Engineer: The target is a bacterial Sm domain-containing protein: MLKKQTLFDDFLRGLLEENADVSIFLINGVRLQGWLDAFDDQVIILKGDLMQLVFRHAVSTVVPNKNVAIPELSKGARV

The starting nanobody, numbered sequentially along its chain, is: EVQLQASGGGFVQPGGSLRLSCAASGASLSTYAAGWFRQAPGKEREFVSAILGGGSTSHYYADSVKGRFTISRDNSKNTVYLQMNSLRAEDTATYYCAWMSDTGLVLAPIYWGQGTQVTVSS

Folding the sequences together gives this model.
Amino acid sequence: MLKKQTLFDDFLRGLLEENADVSIFLINGVRLQGWLDAFDDQVIILKGDLMQLVFRHAVSTVVPNKNVAIPELSKGARV
Amino acid sequence: EVQLQASGGGFVQPGGSLRLSCAASGASLSTYAAGWFRQAPGKEREFVSAILGGGSTSHYYADSVKGRFTISRDNSKNTVYLQMNSLRAEDTATYYCAWMSDTGLVLAPIYWGQGTQVTVSS
Repeated sequence: MLKKQTLFDDFLRGLLEENADVSIFLINGVRLQGWLDAFDDQVIILKGDLMQLVFRHAVSTVVPNKNVAIPELSKGARV
Repeated sequence: EVQLQASGGGFVQPGGSLRLSCAASGASLSTYAAGWFRQAPGKEREFVSAILGGGSTSHYYADSVKGRFTISRDNSKNTVYLQMNSLRAEDTATYYCAWMSDTGLVLAPIYWGQGTQVTVSS
């Protein structure tokens, strides 16, 4: 059974593979800082001083703190 | 003082079932979220399942266990359960329960149990 991939999932996977420091901005304006440990379609595990289980629906923006290689995201360019 | 007692682990053949329990004492935790995490030898602890508190019926599962595991809670017993069906060898791990603070956007584990071993092998 094929799973549907999203551009956001590809972005998160790139950050996870690069072990990048990220800021996660929540829909209430709160900023969380750490690195991605894992994610699925419902939650993101953010590690730093503490482990936090961030609901995907609570995320406004994920911002890497430095340049990170991101998988190609072009429509129709995927092979 | 809050204490968590996890139990129900054991040895089981592939395809079998186990039910884990995690009872909390020392405080009422009915408003806290609760969850299960697991750690196999040589691997990082990973999320398995969570259930919200405060009268919510909302629950969450890692993709690897969806359709096979069911989380539930009984607030009158201050206990969270994990029903594990259709067990596979890759489910072998130490299973940890946690009670977690819940801001509505983030769950953060604050009380951890000691863990109970689950071994799935023929």

Analyst: Every structure and binding outcome here is computed rather than measured.

Engineer: Rate p.Val106Thr, in the binder's CDR3, as a change to predicted binding.

Analyst: Neutral, most likely. Val106 lies against the target's strand residues Gln52 and Val54. Threonine keeps the Val54 contact but loses Gln52. Its similar branched shape may be why it is tolerated. The starting design remains the reference.

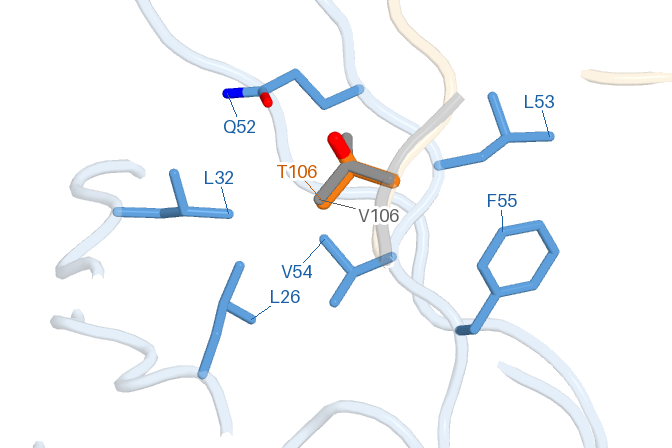
The binder's p.Val106Thr near target Gln52 and Val54, with the old side chain gray, the new one orange and target residues blue. Throughout, dashed lines are the polar contacts of just the one model drawn; the text follows the consensus of the predictions, so the two can differ.

Engineer: Is the CDR3 variant with p.Asp102Trp, p.Leu105Tyr and p.Leu107Val a predicted upgrade or downgrade?

Analyst: A downgrade, with no reliable pose. In the reference, Asp102 only grazes target Phe55, but the leucines are central. Leu105 touches target Leu26, Ile27, Asn28 and Ala58, and Leu107 rests on target Leu53 and Phe55. Their backbones hydrogen-bond to those of Phe55 and Leu53 respectively, as paired strands do. Reshaping both may upset that pairing, though no single mutation can be blamed.

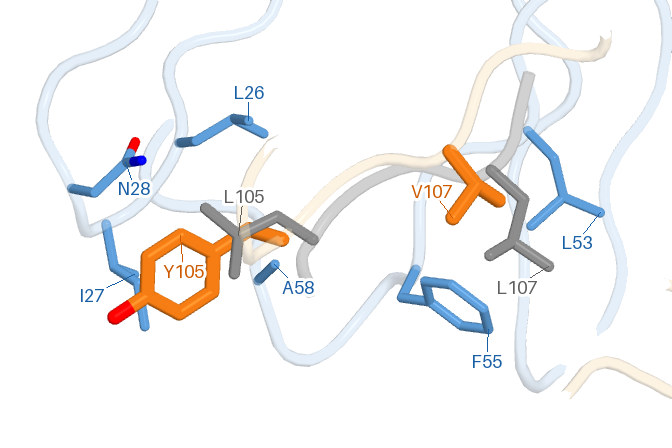
Mutations p.Leu105Tyr and p.Leu107Val with target Leu26, Ile27, Asn28, Leu53, Phe55 and Ala58.

Engineer: Do p.Asp102Thr, p.Gly104Trp and p.Leu107Phe together help or hurt?

Analyst: They hurt badly in the prediction, leaving the binder's placement uncertain. Gly104 sits at the edge of target Phe55 and His57. Tryptophan there and phenylalanine at 107 both add bulk around the paired segment, so crowding is plausible.

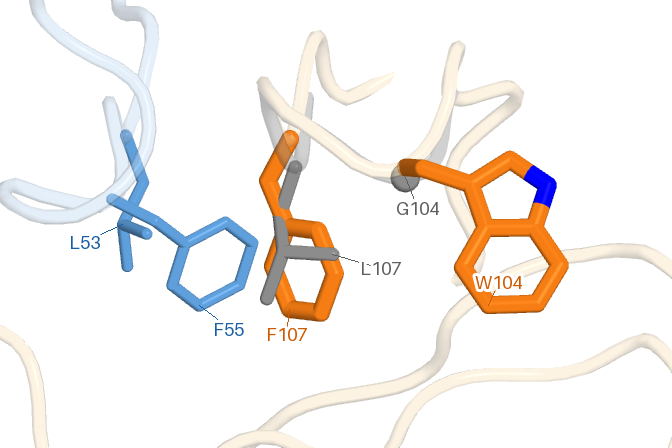
Mutations p.Leu107Phe and p.Gly104Trp beside target Leu53 and Phe55.

Engineer: How do you rate p.Gly104Phe with p.Val106Lys and p.Leu107Ile?

Analyst: Very harmful, most likely, and no dependable complex emerges. The variant replaces a flexible glycine with a ring, brings a charge to the position facing target Val54, and moves the branch in the side chain covering target Leu53 and Phe55. Any of these could be responsible.

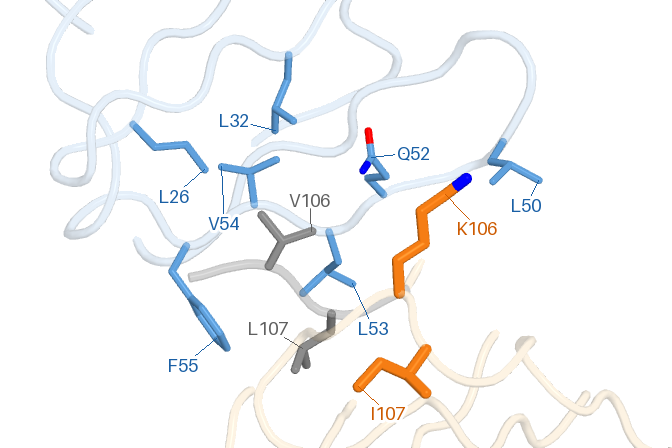
Mutations p.Leu107Ile and p.Val106Lys, overlaid on the reference pose, near target Gln52, Leu53, Val54 and Phe55.

Engineer: Is p.Pro109Ile, further along CDR3, an upgrade or a downgrade?

Analyst: A large predicted downgrade, without a trustworthy pose. Pro109 only brushes target Met51, so contacts don't explain it. Proline's ring restricts the backbone, and I infer that it may hold CDR3 in shape.

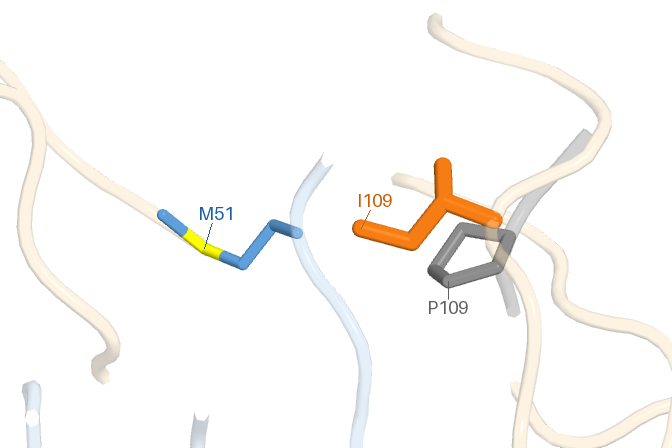
Mutation p.Pro109Ile next to target Met51.

Engineer: Does combining p.Ser28Thr in CDR1, p.Ser58Thr in CDR2 and p.Pro109Lys help or hurt?

Analyst: It is expected to hurt greatly, and the pose is unresolved. Neither serine has a consistent target contact in the reference. Losing the proline is my main suspect, given the isoleucine result, but this variant doesn't isolate it.

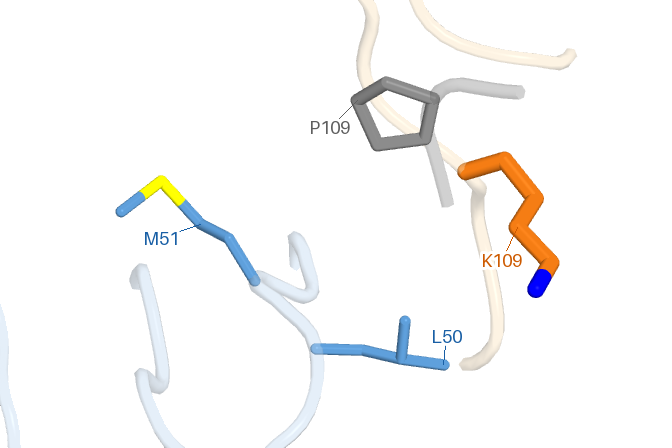
Mutation p.Pro109Lys near target Leu50 and Met51.

Engineer: Rate p.Leu105Thr on its own.

Analyst: Harmful, most likely. Threonine keeps the backbone bond to target Phe55 and still touches Leu26 and Ala58, but loses the target's loop residues Ile27 and Asn28. It is probably too short to span the patch. Elsewhere, binder Glu44 comes close to target Asp37, a like-charge pairing that may add to the cost.

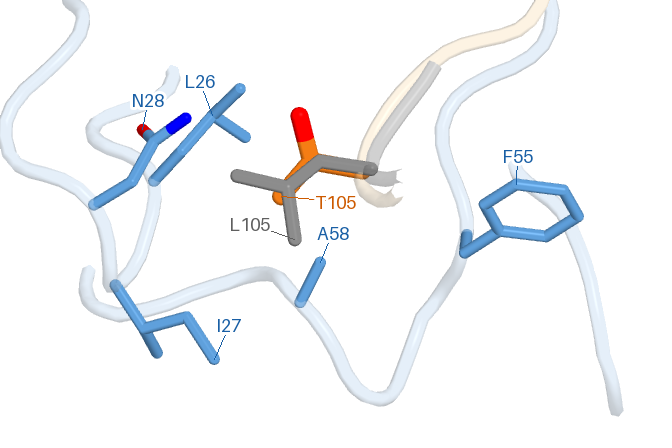
Mutation p.Leu105Thr with target Leu26, Ile27, Asn28, Phe55 and Ala58.

Engineer: Is p.Leu52Thr in CDR2, with p.Leu105Asn and p.Leu107Glu, an upgrade or a downgrade?

Analyst: A steep computed downgrade, with no credible placement. Three leucines become polar or charged, including two, at binder positions 52 and 107, that lean on target Phe55. Burying polar groups against a greasy surface costs them their water, a likely problem here.

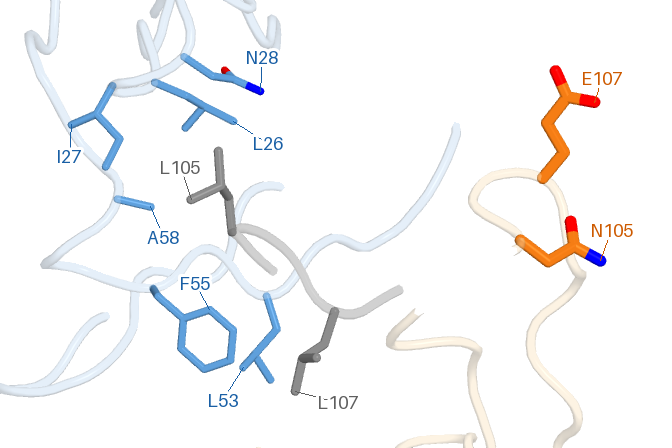
Mutations p.Leu105Asn and p.Leu107Glu, overlaid on the reference pose, near target Leu26, Leu53 and Phe55.

Engineer: Does p.Ala108Thr in CDR3 help or hurt?

Analyst: It helps, by prediction. Alanine hardly reaches target Met51, whereas threonine settles against target Gln52. The added contact may explain the gain, and a hydroxyl suits a neighbouring glutamine. Threonine also favors an extended backbone. This variant becomes the reference.

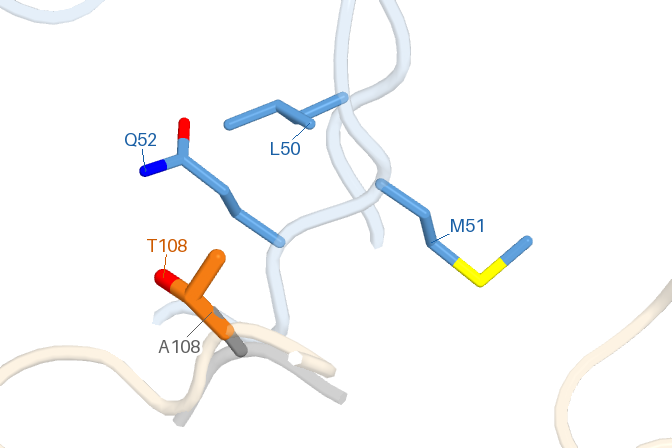
Mutation p.Ala108Thr beside target Leu50, Met51 and Gln52.

Engineer: Rate p.Leu52Trp, p.Leu105Met and p.Val106Leu as a set.

Analyst: Beneficial, most likely. In the current reference, binder Leu52 only skims target Phe55, while tryptophan's broad ring covers both Leu53 and Phe55. Met105 keeps its predecessor's partners and backbone bond, and Leu106 meets target Leu32, Gln52 and Val54, as valine does in that reference.

The framework contacts shift too. Binder Tyr60 trades target Gln42 and Phe55 for Ile45 and Leu53, and binder Phe37 loses Leu53. Fuller hydrophobic packing is a reasonable explanation, but the credit belongs to the set. All three carry forward with Thr108 as the new reference.

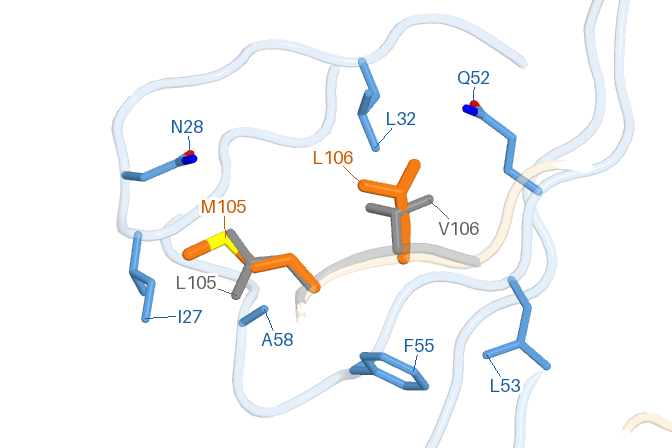
Mutations p.Leu105Met and p.Val106Leu with target Ile27, Asn28, Leu32, Gln52, Phe55 and Ala58.

Engineer: Is p.Asp102Asn an upgrade or a downgrade?

Analyst: Neither; a sideways move in the prediction. Both residues make only glancing contact with target Phe55. Asparagine keeps the size and drops the charge, suggesting the charge matters little. The reference keeps Asp102.

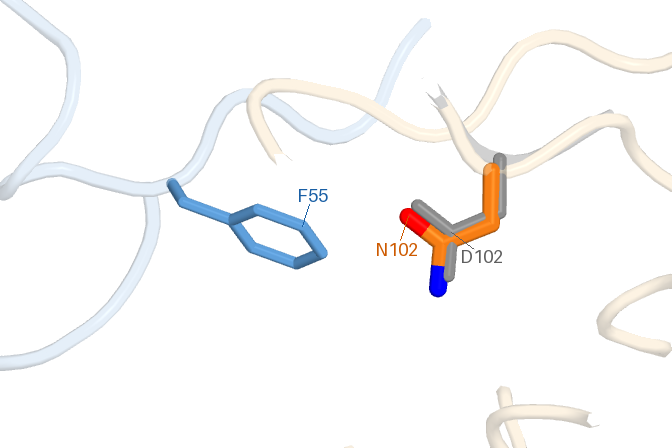
Mutation p.Asp102Asn near target Phe55.

Engineer: Does the reversion p.Met105Leu help or hurt?

Analyst: It is predicted to hurt. Both residues touch target Leu26, Ile27, Asn28 and Ala58 and bond to the Phe55 backbone, so the contacts don't explain the difference. Methionine's flexible, unbranched chain may fit more comfortably. This does isolate a benefit of Met105 in the present reference, which keeps it.

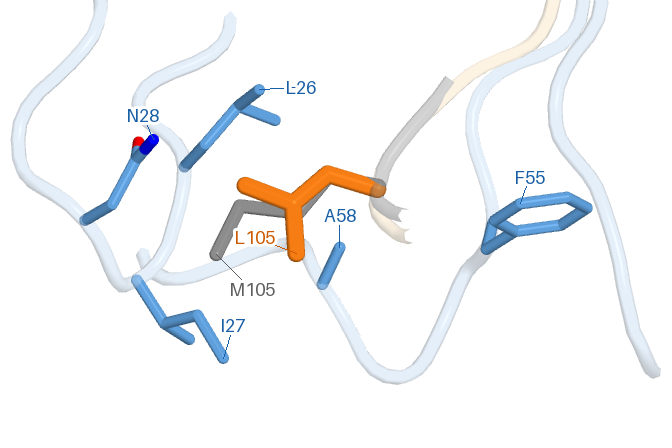
Mutation p.Met105Leu with target Leu26, Ile27, Asn28, Phe55 and Ala58.

Engineer: Rate p.Met105Leu together with p.Leu106Val and p.Pro109Asn.

Analyst: Strongly harmful, most likely, with no settled pose. The two reversions restore residues that support a pose in earlier designs. Suspicion therefore falls on losing Pro109, which now rests on target Met51, although the reversion at 105 has its own cost.

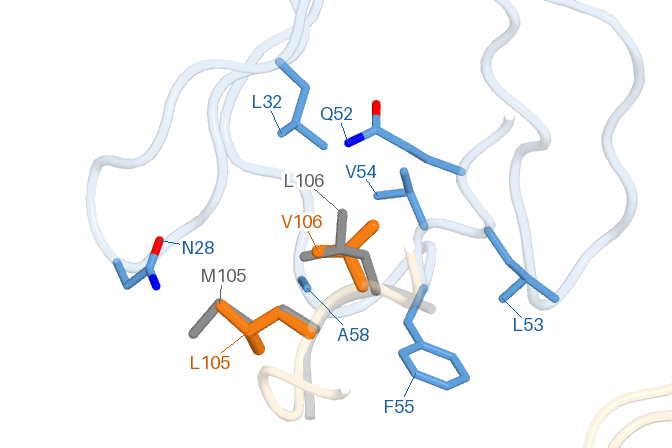
Mutations p.Met105Leu and p.Leu106Val near target Asn28, Leu32, Gln52, Val54 and Ala58.

Engineer: Is p.Leu107Ser an upgrade or a downgrade?

Analyst: A severe predicted downgrade, leaving no reliable complex. Serine could in principle make the same backbone bond to target Leu53, but it is too small and polar to cover Leu53 and Phe55. The pairing appears to need that side-chain support.

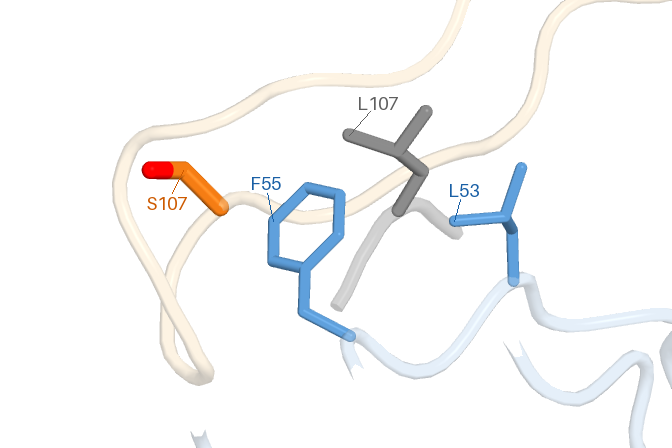
Mutation p.Leu107Ser, overlaid on the reference pose, by target Leu53 and Phe55.

Engineer: Do p.Ala50His in CDR2, p.Met105Leu and p.Leu107Phe help or hurt?

Analyst: They are expected to hurt substantially, and the placement becomes uncertain. Binder Ala50 just reaches target Leu53, which Leu107 also covers. Two new rings may overfill that space, but their effects can't be separated from each other or from the reversion.

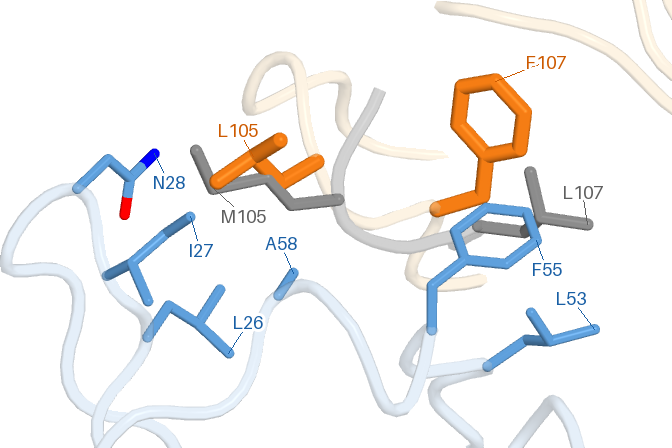
Mutations p.Met105Leu and p.Leu107Phe with target Leu26, Ile27, Asn28, Leu53, Phe55 and Ala58.

Engineer: How do p.Gly104Leu, p.Leu106Ile and p.Pro109Arg rate?

Analyst: Very harmful, most likely, with no convincing pose. Isoleucine keeps a hydrophobic group at the position facing target Leu32 and Val54. The other two remove a glycine and a proline, which may alter the loop's shape, though the cause isn't isolated.

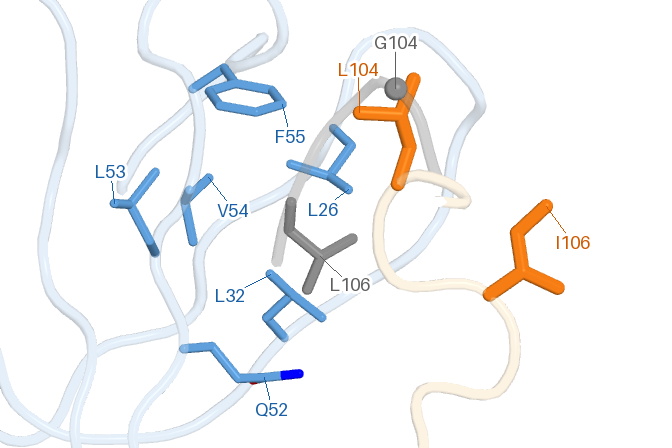
Mutations p.Leu106Ile and p.Gly104Leu, overlaid on the reference pose, near target Leu32, Gln52, Val54 and Phe55.

Engineer: Is p.Ala50Thr with p.Asp102Arg and p.Leu107His an upgrade or a downgrade?

Analyst: A major computed downgrade, and the binder has no clear position. Histidine puts a polar ring where leucine covers target Leu53 and Phe55. That might be enough, but the larger residues at binder positions 50 and 102 could contribute.

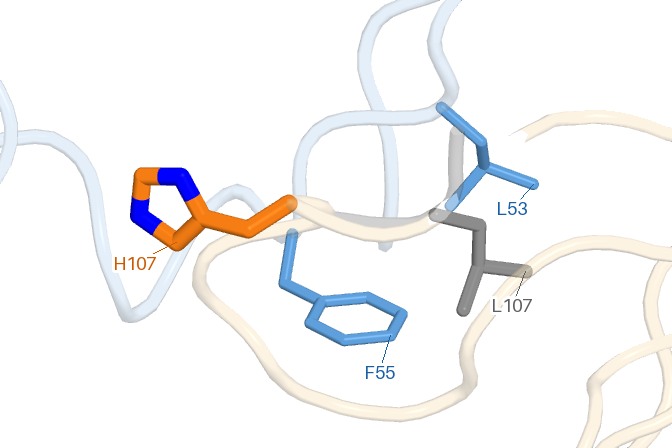
Mutation p.Leu107His, overlaid on the reference pose, by target Leu53 and Phe55.

Engineer: Does p.Leu107Asp help or hurt?

Analyst: It hurts heavily in the prediction, which yields no dependable pose. Aspartate offers a short, charged side chain to target Leu53 and Phe55, neither of which can balance it. As with serine, lost hydrophobic cover is the likely cause.

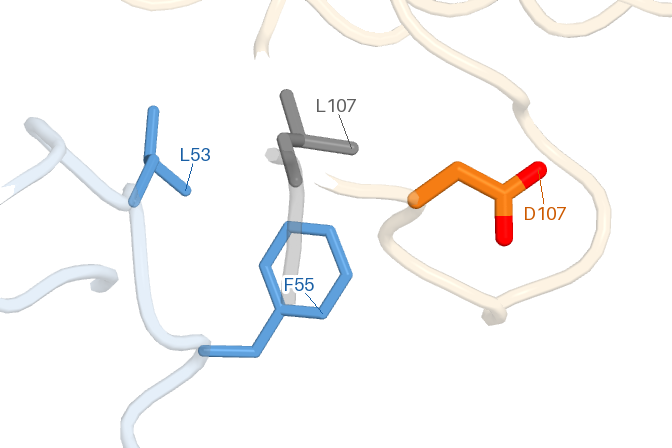
Mutation p.Leu107Asp, overlaid on the reference pose, by target Leu53 and Phe55.

Engineer: Rate p.Asp102Phe.

Analyst: Highly harmful, most likely, with the pose unresolved. Aspartate's faint contact with target Phe55 doesn't account for that. Since asparagine is tolerated, a large hydrophobic ring may crowd the site or change how CDR3 folds.

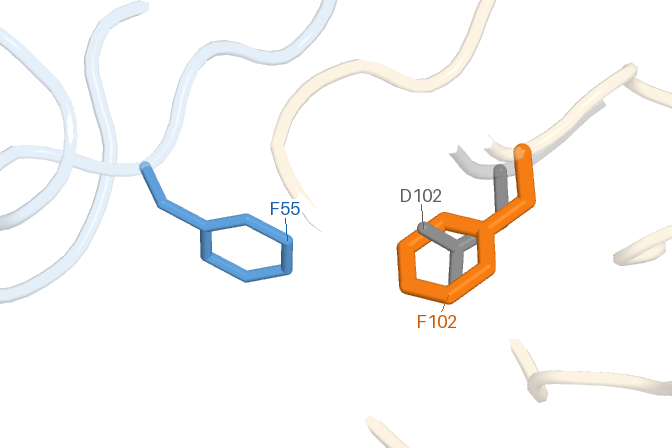
Mutation p.Asp102Phe near target Phe55.

Engineer: Which design comes out best overall?

Analyst: The one carrying p.Leu52Trp, p.Leu105Met, p.Val106Leu and p.Ala108Thr. Its predicted binding is far better than the start's, and its modelled interface is moderately confident.

Its sequence is: EVQLQASGGGFVQPGGSLRLSCAASGASLSTYAAGWFRQAPGKEREFVSAIWGGGSTSHYYADSVKGRFTISRDNSKNTVYLQMNSLRAEDTATYYCAWMSDTGMLLTPIYWGQGTQVTVSS

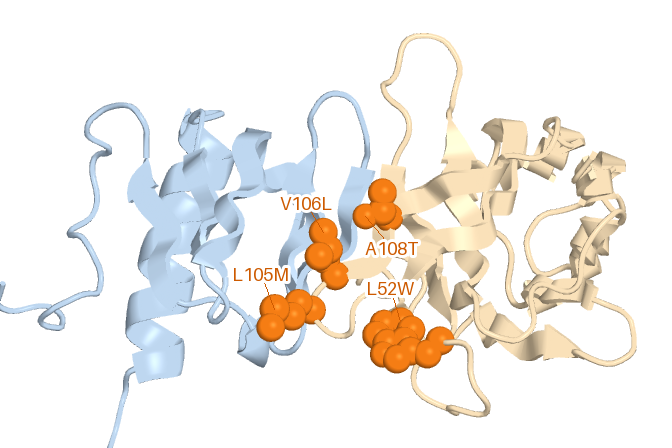
The whole final complex, with the target pale blue, the binder pale orange and side chains that differ from the start as orange spheres.

Engineer: What does this target want from a binder?

Analyst: The predictions favor a CDR3 that pairs with the target's backbone at Leu53 and Phe55, supported by hydrophobic side chains. Binder position 107 wants leucine over those two residues. Position 105 wants enough reach for target Leu26, Ile27, Asn28 and Ala58, with methionine preferred. Leu106 covers target Leu32, Gln52 and Val54, though that position seems more tolerant. Thr108 hydrogen-bonds to target Gln52 in the final model, and Pro109 rests on target Met51.

Around that segment, the favored design puts Trp52 over target Leu53 and Phe55, although its benefit is never isolated. The binder's framework adds Phe37 on target Met51, Phe47 and Tyr60 on target Ile45 and Leu53, and a salt bridge from Glu44 to target Lys47.

In the binder, the predictions argue against polar or charged residues at 107, a short side chain at 105, replacing Pro109, and a bulky ring at 102, where aspartate or asparagine serves. Enlarging Gly104 or Ala50 also looks risky, but that evidence comes only from combined mutations.